# A minibinder against a Caudoviricetes tail assembly chaperone

The target is a tail assembly chaperone from Caudoviricetes.

Target sequence: MLDLAKIAVDPKLSQEGVWAEFWGGRFLLARRGPAYQARLGELYLEKKDLIKSDTKEGTEALMEIYQRSFADTVLLNWEGVSDEGVEIEFSPEAAFKVLSDPRLAELTTFLEQFSLNHSNYREAAEAEVADNVKSTAVS

Starting minibinder: SEEKKERKIERLRQFFTNQQGLSAENFEDVYEIVNAAYQDYLDGKKSFDEAIDYLLENMSGFLPPDYTREEKRAIVRSMLIFVAVLLDDD

Structure prediction before any mutation:
């Protein structure tokens, strides 16, 4: 029997975020939704001339605003992130640099997919998802 | 050429469906509504805010029902901005 409470997305988790683990790093992810979508409009105006140009640079500018919006509104924090042994303190600017690095596409894809999966933002499933991510990242 | 307009429409489709969460089957209906509001804005028949209010009243049903009115307003504003910037020929 379908219990609607079991499939319902929790608005508090959606806004305050859920911790996800990837290779030992922990990432606090809001559910990608209206804040991300609204921020895109603001960023689009900043890059409008490039985006309108119908060029490679215009396409790159469009991808940049997606990454910037994600860094501003979806990726809220991280813990246990370093580069060559030097810990990187979270900031929206640091997040943007990580998300825009093509060498780190596997991480960026994981973060995006996690933030779009409604099952990660259910109250009953929060602990189960966090345990699964932690057990995958522990080796 | 005329293929440039087709590429602009494809960029709008990708934006509406991939970034704003619109079902692909609803793109044409939503685009017609957003473009009509944009044309009214260009013609001076609506202010930008009036165009946003029009979109909120006429396409809210295509947006997730769990979003608040303010969230839906911000989304339709983003869609209108994207159309205005991409289709503006100046």
């Amino acid at each position: 029997m379908l219990d609607l409470a079991k499939i319902a997305v929790d608005p508090k988790l959606s806004q305050e975020g859920v911790w996800a683990e990837f290779w030992g790093g922990r990432f606090l992810l809001a559910r990608r939704g209206p804040a991300y979508q609204a921020r895109l409009g603001e960023l689009y105006l900043e890059k409008k001339d490039l985006i309108k140009s119908d060029t490679k640079e215009g396409t790159e500018a469009l991808m940049e605003i997606y990454q910037r919006s994600f860094a501003d509104t979806v990726l809220l924090n991280w813990e246990g992130v370093s580069d060559e042994g030097v810990e990187i303190e979270f900031s929206p600017e640091a997040a943007f640099k990580v998300l825009s690095d093509p060498r780190l596409a596997e991480l960026t894809t994981f973060l995006e997919q996690f933030s779009l999966n409604h099952s990660n933002y259910r109250e009953a499933a929060e602990a189960e998802v966090a345990d699964n991510v932690k057990s995958t990242a522990v080796s | 050429s005329e293929e440039k307009k087709e590429r602009k429409i494809e960029r709008l489709r990708q934006f509406f469906t991939n970034q704003q969460g619109l079902s692909a089957e609803n793109f044409e209906d939503v685009y017609e509504i957003v473009n009509a509001a944009y044309q009214d804005y260009l013609d001076g028949k609506k202010s930008f805010d009036e165009a946003i209010d029009y979109l909120l009243e006429n396409m809210s049903g295509f947006l997730p029902p769990d979003y608040t009115r303010e969230e839906k307003r911000a989304i339709v504003r983003s869609m209108l901005i994207f159309v205005a910037v991409l289709l503006d020929d100046d």

All structures and binding effects here came from computation, not from measurement.

## Binder helices 1 and 4

The first design combined R7Y and E71Y. Binder R7, in helix 1, had formed a salt bridge with target D54, and E71, in helix 4, had rested on target P34. The design ranked worse than the start and could not be placed reliably on the target. Tyrosine cannot replace the salt bridge, which may have mattered, but either edit could have been responsible.

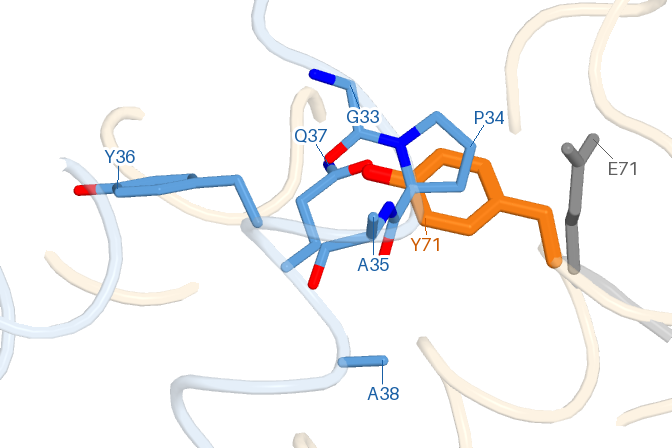
E71Y laid onto the earlier pose near target P34 and Q37, with the old side chain gray, the new one orange and target residues blue. Each close-up shows one of several predicted models, with close polar atoms joined by dashes; the text counts only contacts that most of the models share.

Q19N and F82M were also made on the start. Binder Q19 had hydrogen-bonded to target Y36 and lain against target L40 and Y66, while F82 had met target Y44 and L62. This pair scored below the start, again without a dependable pose. Asparagine has less reach and methionine is more flexible than the residues they replaced, so either may have loosened the fit.

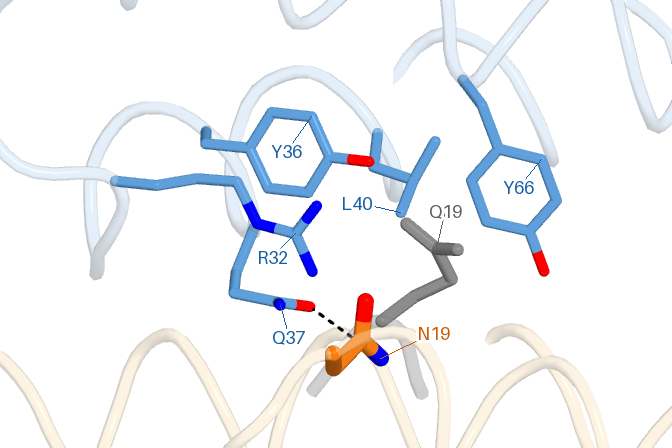
Q19N beside target Y36, L40 and Y66.

Next came R11Q with F82L. Binder R11 had hydrogen-bonded to target T59 and the backbone of target I51, and F82 had lain against target Y44 and L62. The modelled interface improved greatly, and this became the running best. Q11 kept the T59 bond and touched target L62, while L82 stayed on Y44. The pose shifted: binder K8 engaged target K52, and binder F15 moved from target L40 to L62. The smaller side chains may have let the helices settle differently, though their contributions were not separated here.

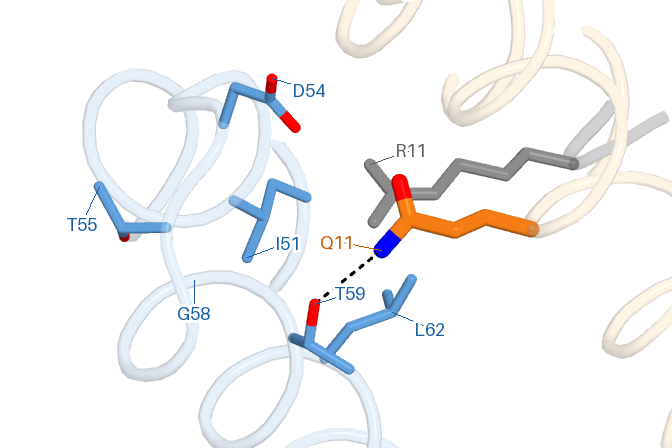
R11Q near target I51, T59 and L62.

## Beside target I51 and K52

K8H and L86I were tried on the new running best. Binder K8 had leaned on target K52 and hydrogen-bonded to the backbone of target I51, K52 and S53, and L86 had covered I51. The edits were predicted to weaken binding. H8 only grazed target K52 and D54, and I86 scarcely reached target I51 and L62. Histidine probably lacked the length to serve those backbone carbonyls as lysine had.

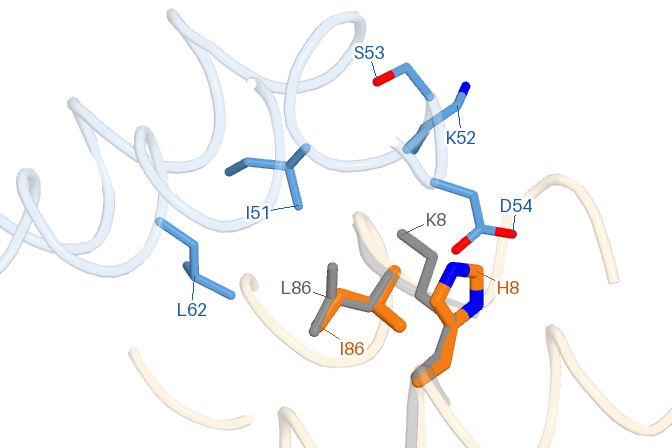
K8H and L86I around target I51, K52 and S53.

Another design paired L86I with I75V. In helix 4, binder L86 had touched target I51, and I75 had touched target Q37. It ranked far worse than the running best. Both new residues kept those partners, but binder K8 and D88 lost their backbone hydrogen bonds with target K52. Since both designs containing I86 fell behind, branching close to the backbone may fit poorly there, although that edit was never tested alone.

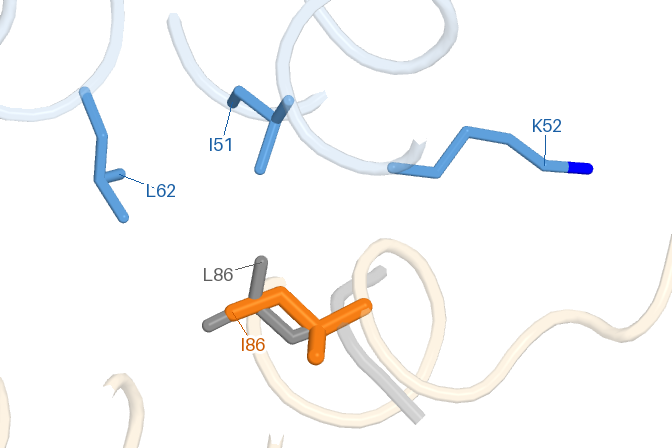
L86I with target I51, K52 and L62.

## Around target Q37 and R32

The single edit S78G removed a helix 4 hydroxyl that had hydrogen-bonded to target Q37. The modelled interface deteriorated sharply. G78 merely brushed target Y44, and binder D66 slipped off target H118. The likely costs were the missing hydrogen bond and glycine's tendency to destabilize a helix.

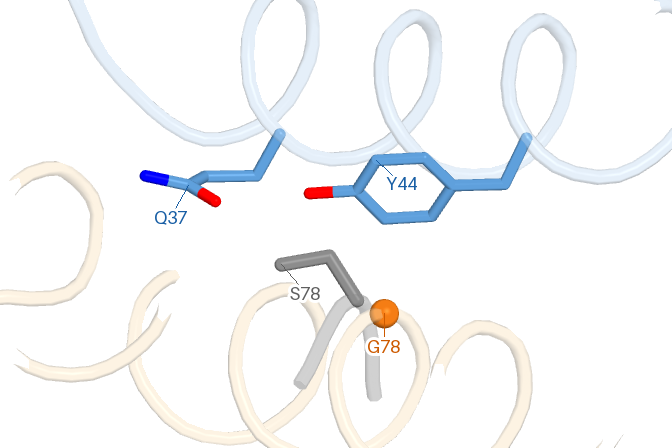
S78G with target Q37 and Y44.

I75Q changed the binder isoleucine that had sat against target Q37. It scored above the running best and took its place. Q75 still lay against Q37, and binder S78 now fitted against that residue too, although binder D66 lost its contact with target H118. A polar, flexible side chain may be a better neighbour for the target's glutamine, though no new hydrogen bond appeared.

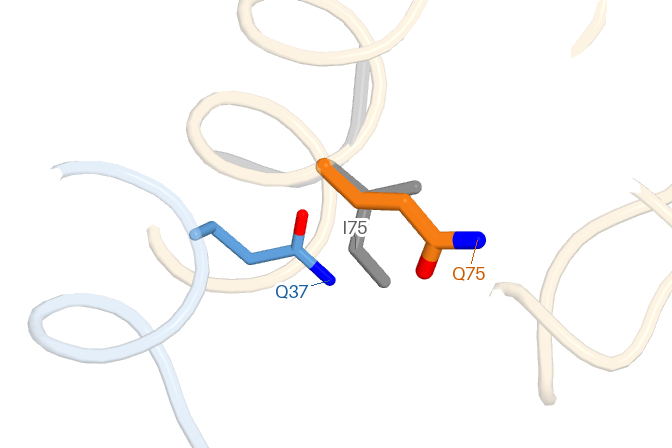
I75Q next to target Q37.

K4E and Q19Y followed, both in helix 1. Binder K4 had touched target D54, and Q19 had lain on target Y66 while its backbone hydrogen-bonded to target R32. The ranking was essentially unchanged, so the running best stayed. Y19 preserved both interactions, E4 put a negative charge near the likewise negative D54, and binder D66 regained target H118. Both edits may have been tolerated, or a gain may have offset the repulsion.

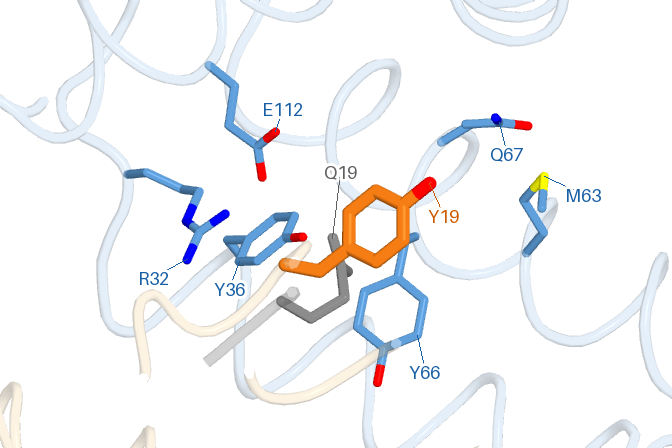
Q19Y near target R32, Y36 and Y66.

## The face around target Y44 and L62

L82F restored the starting phenylalanine where binder L82 had rested on target Y44. This edit alone was predicted to weaken binding greatly, and no trustworthy pose emerged. The starting design had accommodated the ring, so the shifted arrangement probably left less room for it. The result also suggested that F82L had contributed to the earlier gain.

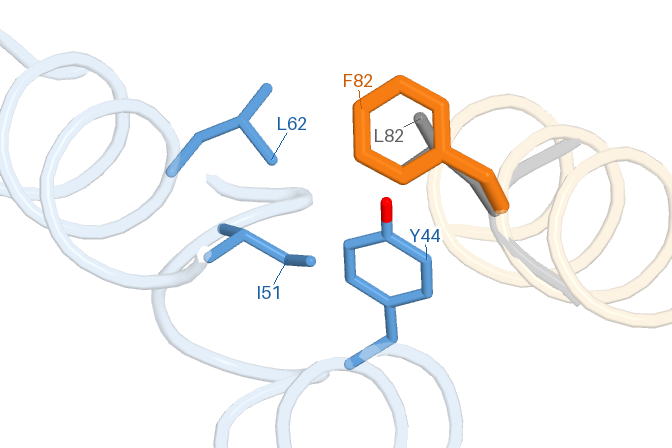
L82F laid onto the earlier pose among target Y44, I51 and L62.

F15L and I81R altered both binder helices. F15 had lain against target L62 and Y66, and I81 against target G41, Y44 and L45. The design scored far below the running best, and its placement was uncertain. Putting a charged arginine on a largely nonpolar patch was a plausible cause, though the smaller residue at 15 could also have contributed.

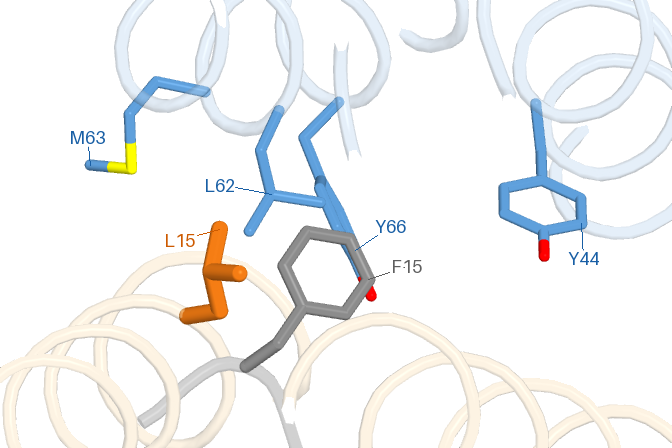
F15L near target L62, M63 and Y66.

In the next design, L82K accompanied D90I. Binder L82 had contacted target Y44, and the terminal D90 had formed a salt bridge with target K52. It ranked much worse, with no reliable binding geometry. Lysine brought charge to a nonpolar contact, and isoleucine removed a charged side chain facing K52. Either could have been costly.

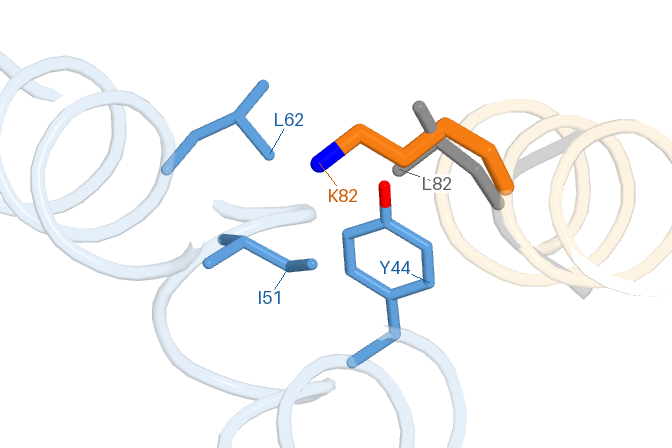
L82K laid onto the earlier pose beside target Y44, I51 and L62.

R7K was then combined with S78L. Binder R7 had paired with the charge of target D54, and S78 had nestled against target Q37 and hydrogen-bonded to it. Predicted binding weakened markedly, and the binder could not be positioned with confidence. Lysine retained the positive charge, so suspicion fell more on leucine, which added bulk and, like glycine before it, lacked the hydroxyl.

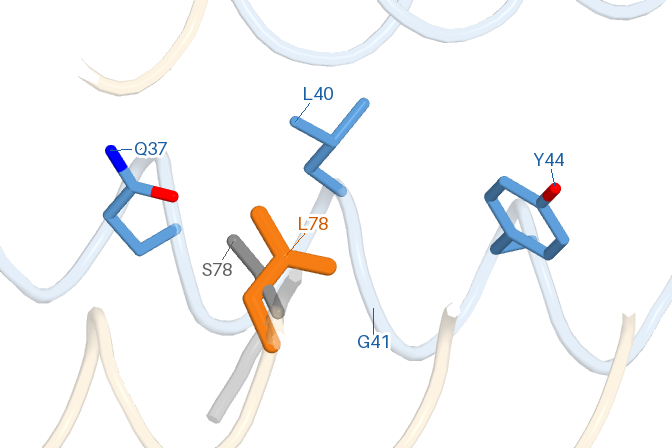
S78L among target Q37, L40, G41 and Y44.

L82F returned, this time with D88W. Binder L82 had touched target Y44, while D88, in the terminal loop, had held target K52 through a salt bridge and a backbone hydrogen bond. The design ranked far worse and yielded no convincing pose. L82F had done the same alone, so little could be learned about the tryptophan.

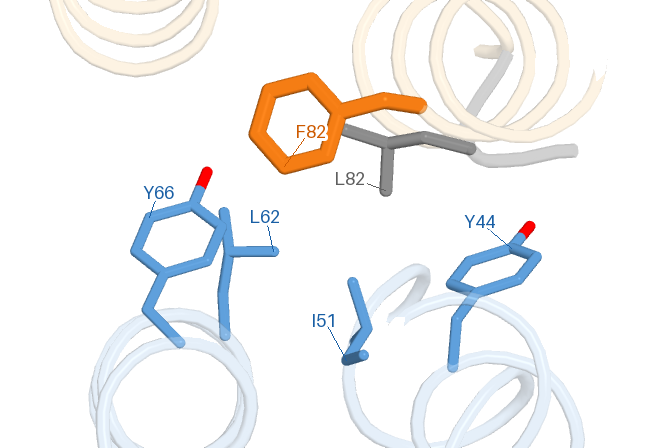
L82F with target Y44, I51, L62 and Y66.

## From target R31 and H118 across to K52

D66F and E71D changed a binder loop and nearby helix 4. D66 had only skimmed target H118, and E71 had touched target P34 and formed a salt bridge with target R31. The modelled interface improved, making this the running best. F66 lay against H118 and made a backbone hydrogen bond to it, while D71 kept the salt bridge. Binder Q19 also gained target M63, and binder Q20 gained target Y66. The aromatic ring may have given the histidine a better surface, but the edits were not tested separately.

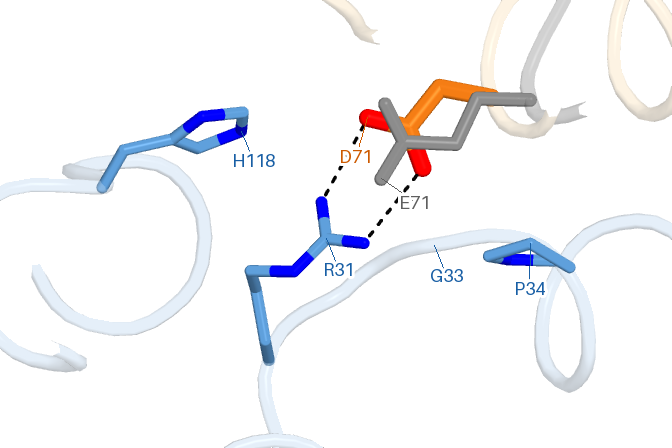
E71D near target R31, P34 and H118.

F15I and A74G came next. Binder F15 had contacted target L62, M63 and Y66, and A74 had sat against target P34 and Q37. The design scored about level with the running best, which was retained. I15 kept the same partners, suggesting that aromaticity was not essential there. G74 hardly reached Q37, binder Q20 left target Y66 and binder E70 left P34; the contacts did not explain why these losses cost so little.

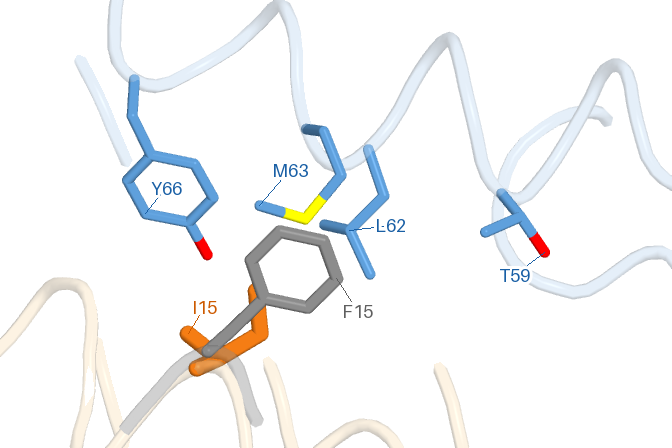
F15I against target L62, M63 and Y66.

D71T and D88Q replaced acidic binder residues. D71 had formed a salt bridge with target R31, and D88 had made a salt bridge and a backbone hydrogen bond with target K52. The pair ranked worse. T71 lay against target G33 and P34, Q88 was left at the fringe of K52, and binder Q19, Q20 and S78 lost some packing. Removing charge pairing at both ends was the likely reason, though neither edit was isolated.

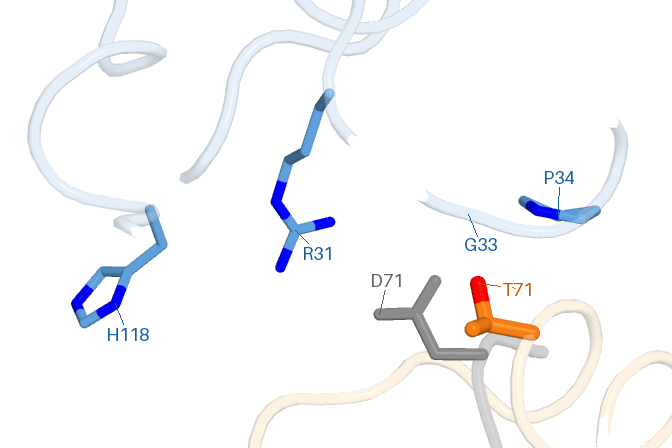
D71T beside target R31, G33 and P34.

## What the target wants

The best design overall carried R11Q, D66F, E71D, I75Q and F82L. It ranked far better than the start, with a confidently predicted interface.

Final sequence: SEEKKERKIEQLRQFFTNQQGLSAENFEDVYEIVNAAYQDYLDGKKSFDEAIDYLLENMSGFLPPFYTREDKRAQVRSMLILVAVLLDDD

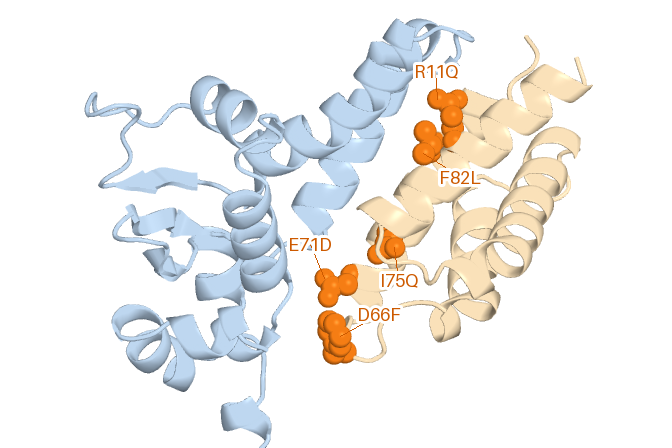
The final complex, with the target pale blue, the binder pale orange and side chains that differ from the start as orange spheres.

The predictions favor a nonpolar centre, with binder F15 (or possibly isoleucine) against target L62, M63 and Y66, and binder I81, L82, V85 and L86 along target Y44, L45 and I51. Leucine was clearly preferred to phenylalanine at 82. Target Q37 appears to want polar neighbours: a small hydrogen-bonding serine at binder 78 and glutamine at 75.

Around that centre, the predictions favor binder Q11 bonding to target T59, a long lysine at 8 reaching the target backbone around K52, and an aromatic residue at 66 against target H118. They also favor complementary charges, with binder R7 facing target D54, and binder D71 and D88 facing target R31 and K52. They argue against glycine at 78 and phenylalanine at 82. Less certainly, because these edits came in pairs, they also argue against bulk at 78, charge at 81 or 82, isoleucine at 86 and giving up the outer salt bridges.